Nanobody design against an MmcB family DNA repair protein

The starting design is a nanobody (VHH) of 113 residues, modelled with its three CDRs and one framework face against an MmcB family DNA repair protein from Pseudomonadota. All structures and binding effects described here are inferred by computation, not observed. Numbering runs sequentially along each chain and follows no antibody scheme.

Target: MTAMPLSRPDITALLARGVTRMLSEHGLAPILEVPLANGRRADVMAITASGEIWIVETKSCEADYSCDAKWPEYVEFCDRFFFGVTEEFPRELIPEDAGLIVADGFGGAILRESPLRPLVGARRKAVTLLFARLAALRLTQL

Starting design: QVQLQESGGGLVQAGGSLRLSCAASGNISSKHTMGWYRQAPGKEREFVAAISSRGFTVYADSVKGRFTISRDNAKNTVYLQMNSLKPEDTAVYYCASLFKGYWGQGTQVTVSS

In CDR3, binder F99 lies among target W71, F81, P95, D97 and A98, while binder L98 rests on target W71 and P72. CDR1 meets target D97, and CDR2 reaches target E92, L93 and E96. On the framework side, binder Y37, F47 and V58 gather around target P72, and binder E44, R45 and D61 form salt bridges with target R123, E76 and K70, respectively. This design is the first baseline, and each candidate is compared with the baseline of the moment.

The first candidate, L98N in CDR3, ranks far worse. The leucine covers target W71 and P72 and makes a backbone hydrogen bond to target R117, whereas the mutant cannot be placed reliably. Asparagine could still offer that backbone bond, so the likelier problem is a polar amide against two nonpolar rings.

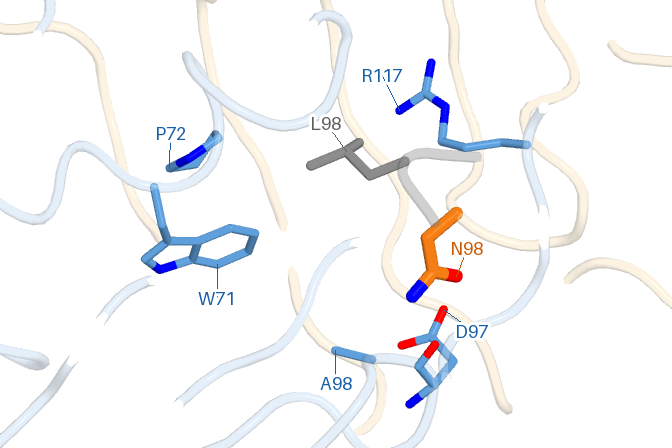
L98N overlaid on the baseline pose near target W71, P72 and R117, with the old side chain gray, the new one orange and target residues blue. These views use one predicted model apiece and draw its polar contacts as dashes; the text follows the consensus of the predictions, so the two can differ.

K31Y, in CDR1, ranks worse. The lysine only grazes target D97, yet with tyrosine the binding mode becomes uncertain. Losing a positive charge near an acidic loop may matter, but so faint a contact explains little.

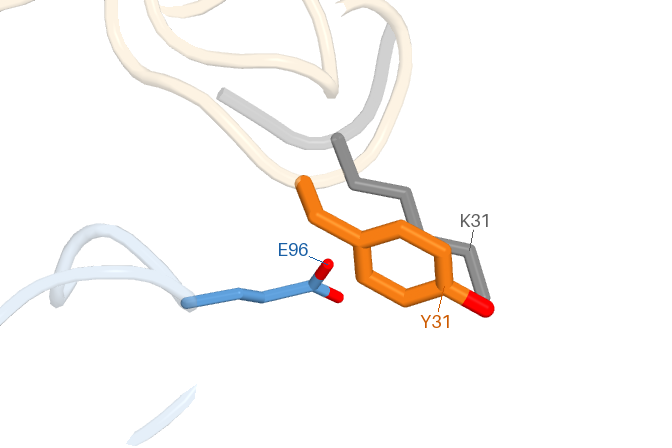
K31Y overlaid on the baseline pose, with target E96.

With F56I in CDR2, the design ranks better, and it becomes the baseline. Both side chains lie against target L93, so the partner is unchanged. The smaller, branched isoleucine may simply fit this helical leucine more comfortably than a flat ring does.

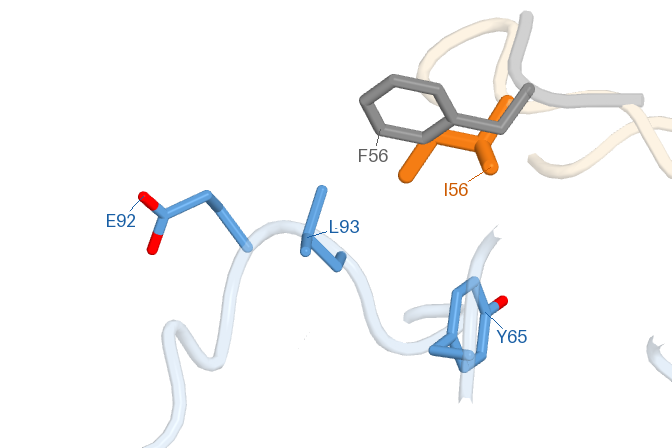
F56I beside target Y65, E92 and L93.

G101Y, in CDR3, ranks far worse. The glycine just brushes target R117, and the tyrosine version has no dependable placement. A large ring may crowd this spot, or the loop may need a backbone shape that glycine adopts more easily.

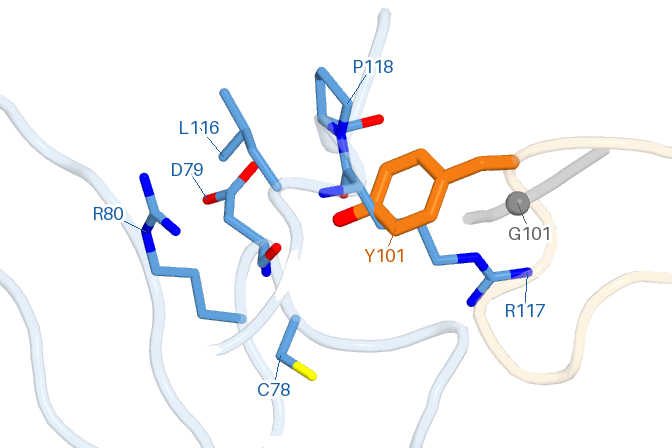
G101Y overlaid on the baseline pose near target L116, R117 and P118.

The CDR2 mutation R54K ranks far worse. The arginine lies along target E92 and E96, hydrogen bonding to the backbone of the first and forming a salt bridge with the second. Lysine keeps the charge, but no convincing complex emerges, which suggests that the reach and multiple hydrogen bond donors of arginine matter too.

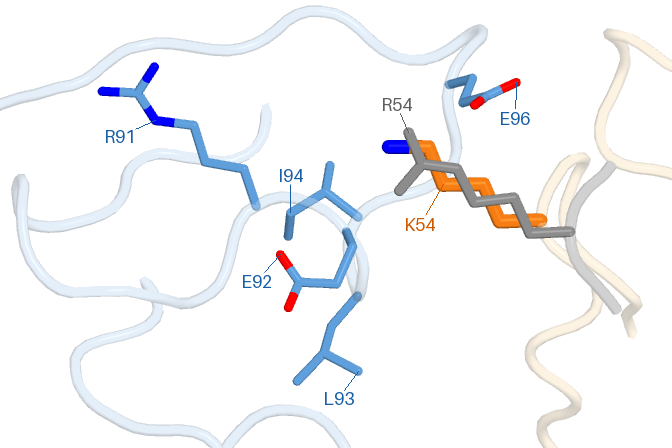
R54K overlaid on the baseline pose near target E92, L93 and E96.

For T33P in CDR1, the ranking is far worse. The threonine hydrogen bonds to target D97 through both its backbone and its side chain. Proline has neither a backbone NH nor a hydroxyl and also constrains the chain, which plausibly explains why the mutant's position is unresolved.

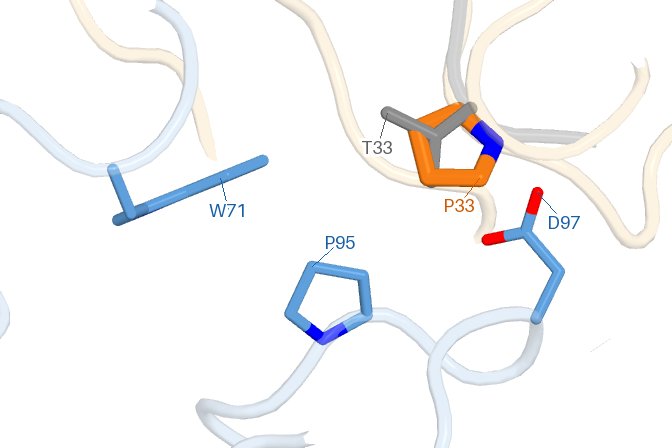
T33P overlaid on the baseline pose near target W71, P95 and D97.

S53K, in CDR2, ranks far worse. The serine hydrogen bonds to target E96, and although lysine could in principle pair with that glutamate, the model finds no trustworthy arrangement. A long side chain probably cannot reproduce the close bond made by a short hydroxyl.

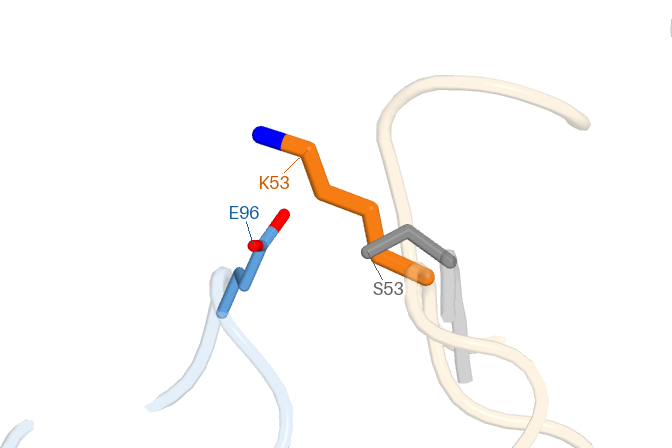
S53K overlaid on the baseline pose, with target E96.

At the same position, S53G ranks far worse. Glycine adds no bulk, yet the placement is again uncertain, so crowding cannot account for both results. Both mutations remove the hydroxyl, pointing to its bond with target E96 as the feature that counts.

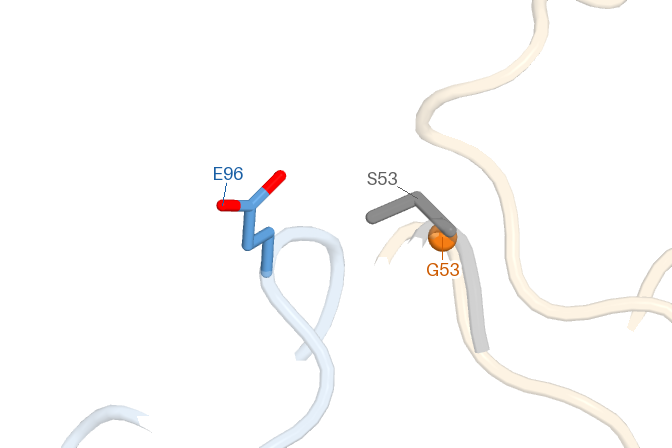
S53G overlaid on the baseline pose, with target E96.

The candidate with F99Y in CDR3 ranks far worse. In this baseline the phenylalanine nestles among target W71, V75, F81, P95, D97 and A98. One added hydroxyl leaves the complex poorly defined, perhaps because this mostly nonpolar pocket has no room to spare.

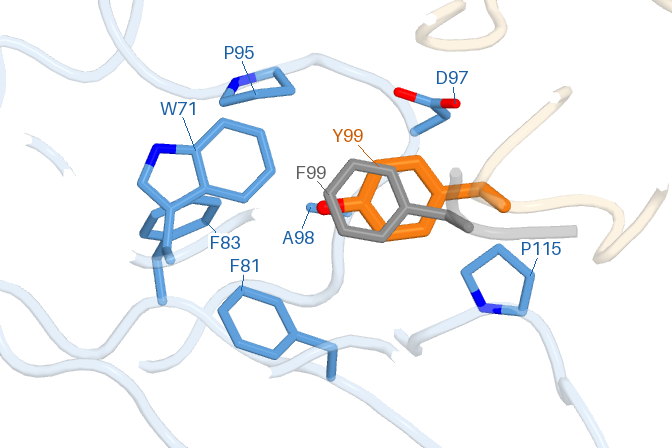
F99Y overlaid on the baseline pose near target W71, F81, F83 and P95.

S52T, in CDR2, ranks better and joins F56I in the baseline. Serine and threonine both sit against target P95, and the mutant gains a contact elsewhere, between binder T33 and target W71. The extra methyl group may fill space by the proline and help settle neighboring CDR1.

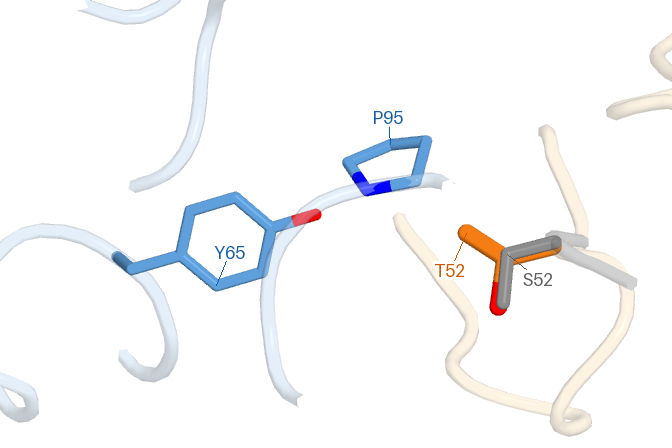
S52T beside target Y65 and P95.

Tried on this new baseline, F99Y ranks far worse again. The phenylalanine has the same pocket partners as before, and the tyrosine version still lacks a credible placement. The adjustment in CDR2 does not seem to make the pocket more accommodating.

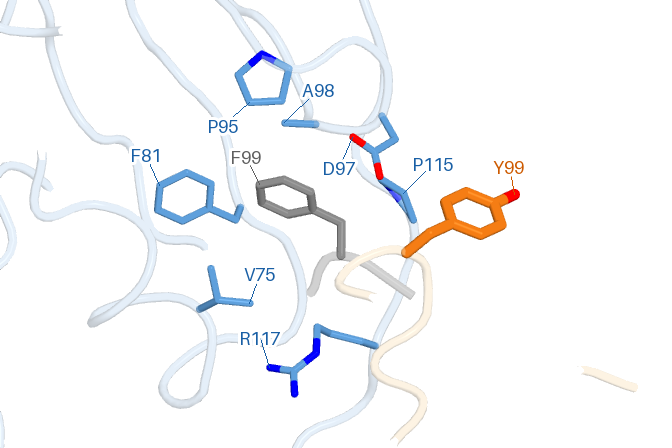
F99Y overlaid on the updated baseline pose near target V75, F81, P95 and P115.

The reversion I56F ranks worse, so isoleucine stays. Either residue still touches target L93. The same preference now appears with serine or threonine at binder position 52, supporting the idea that side chain shape makes the difference.

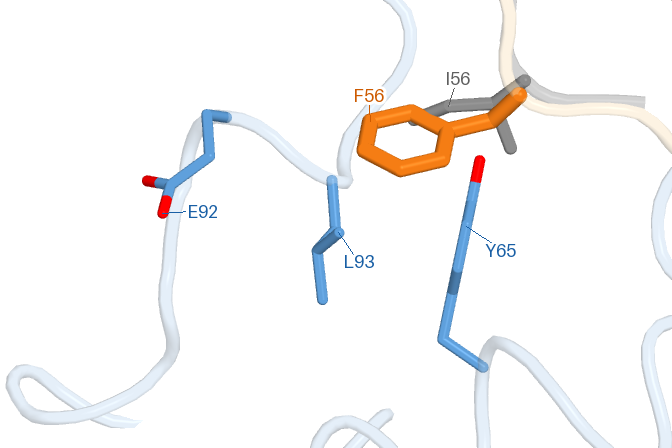
I56F beside target Y65, E92 and L93.

F99W ranks far worse. Tryptophan keeps most of the phenylalanine's partners and adds a hydrogen bond to target D97, but loses contact with target P95. Together with the tyrosine results, this suggests a pocket closely matched to phenylalanine, where a new hydrogen bond does not compensate for a poorer fit.

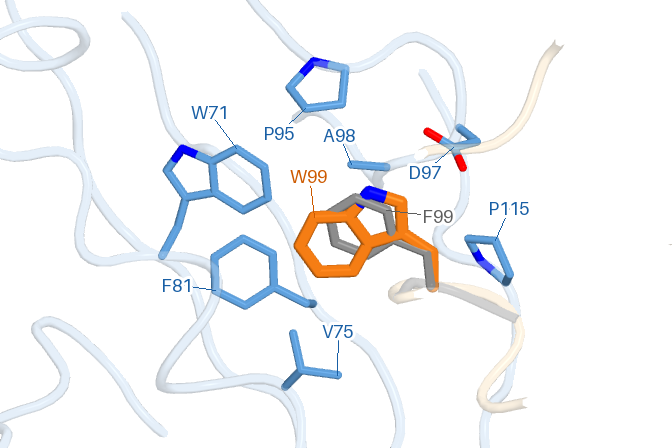
F99W among target W71, V75, F81, P95 and D97.

Next door in CDR3, K100Y ranks better and is carried forward with S52T/F56I. The lysine makes only marginal contact with target R117, while the tyrosine lies against target D97 and P115. The predicted gain probably comes from laying a ring on that surface, and removing a positive charge near the arginine may also help.

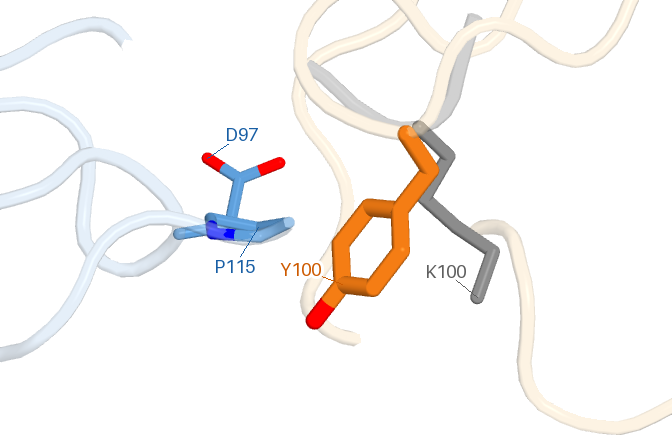
K100Y beside target D97 and P115.

G101F ranks far worse. Phenylalanine makes fuller contact with target R117 than glycine does, but the backbone hydrogen bond from binder L98 to that arginine disappears. Since tyrosine also does badly here, ring bulk or the loss of glycine's flexibility is the likely cause, and the added contact does not make up for it.

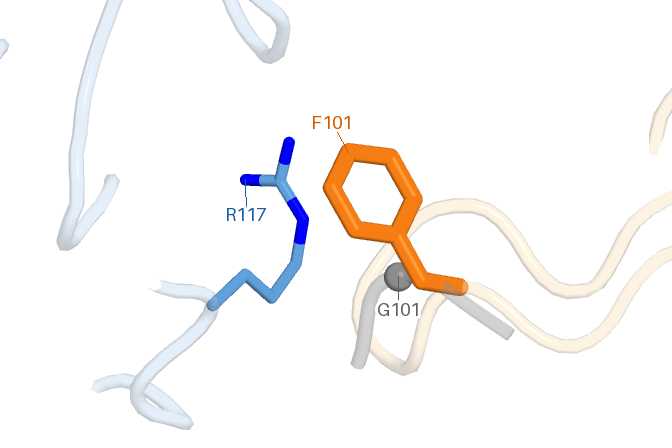
G101F beside target R117.

H32D, in CDR1, ranks far worse. By this stage the histidine has only a glancing contact with target D97, yet aspartate leaves the binding mode in doubt. A negative charge near target E96 and D97 could be repelled, though a change in loop shape is also possible.

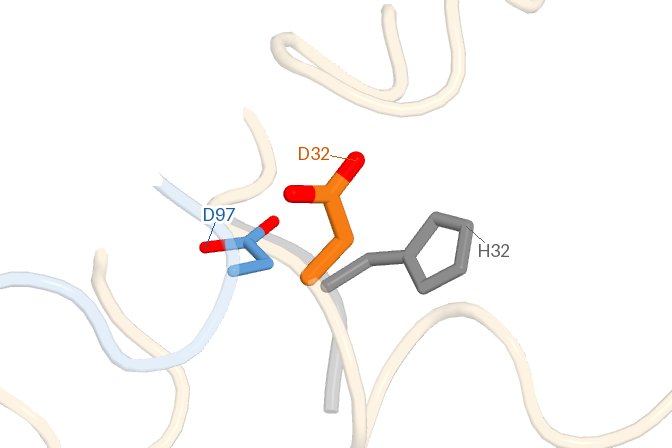
H32D overlaid on the baseline pose, with target D97.

The best design overall carries S52T/F56I/K100Y. It ranks far better than the start, and its interface is predicted with confidence.

Final design: QVQLQESGGGLVQAGGSLRLSCAASGNISSKHTMGWYRQAPGKEREFVAAITSRGITVYADSVKGRFTISRDNAKNTVYLQMNSLKPEDTAVYYCASLFYGYWGQGTQVTVSS

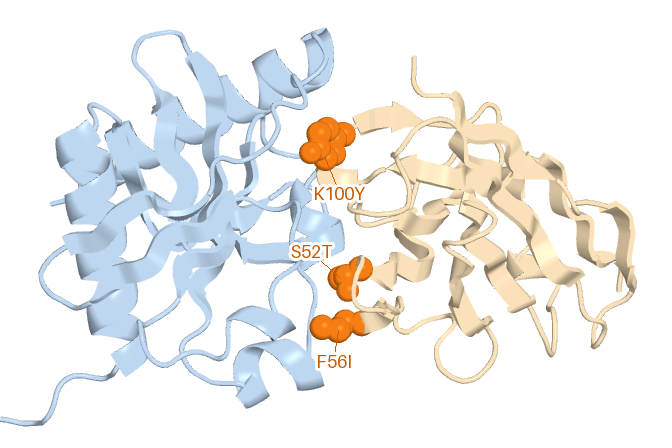
The whole final complex, with the target pale blue, the binder pale orange and side chains that differ from the start as orange spheres.

The predictions favor a closely fitted nonpolar center: binder F99 in the pocket around target W71, V75, F81 and P95, and binder L98 over target P72, with its backbone bonded to target R117. Beside this center, the target's acidic loop calls for specific polar partners, namely binder T33 for target D97, and binder S53 and R54 for target E96. The framework contacts of binder Y37, F47 and V58 around target P72 persist, as do the salt bridges from binder R45 and D61 to target E76 and K70, although no candidate tests them.

The predicted gains come from refining the packing around these anchors, with threonine at binder position 52 against target P95, isoleucine at 56 against target L93 and tyrosine at 100 against target D97 and P115. On the binder, the predictions argue against a larger or more polar ring at 99, a polar amide at 98, an aromatic residue in place of G101 or K31, aspartate at 32, proline at 33, lysine at 54 and loss of the hydroxyl at 53.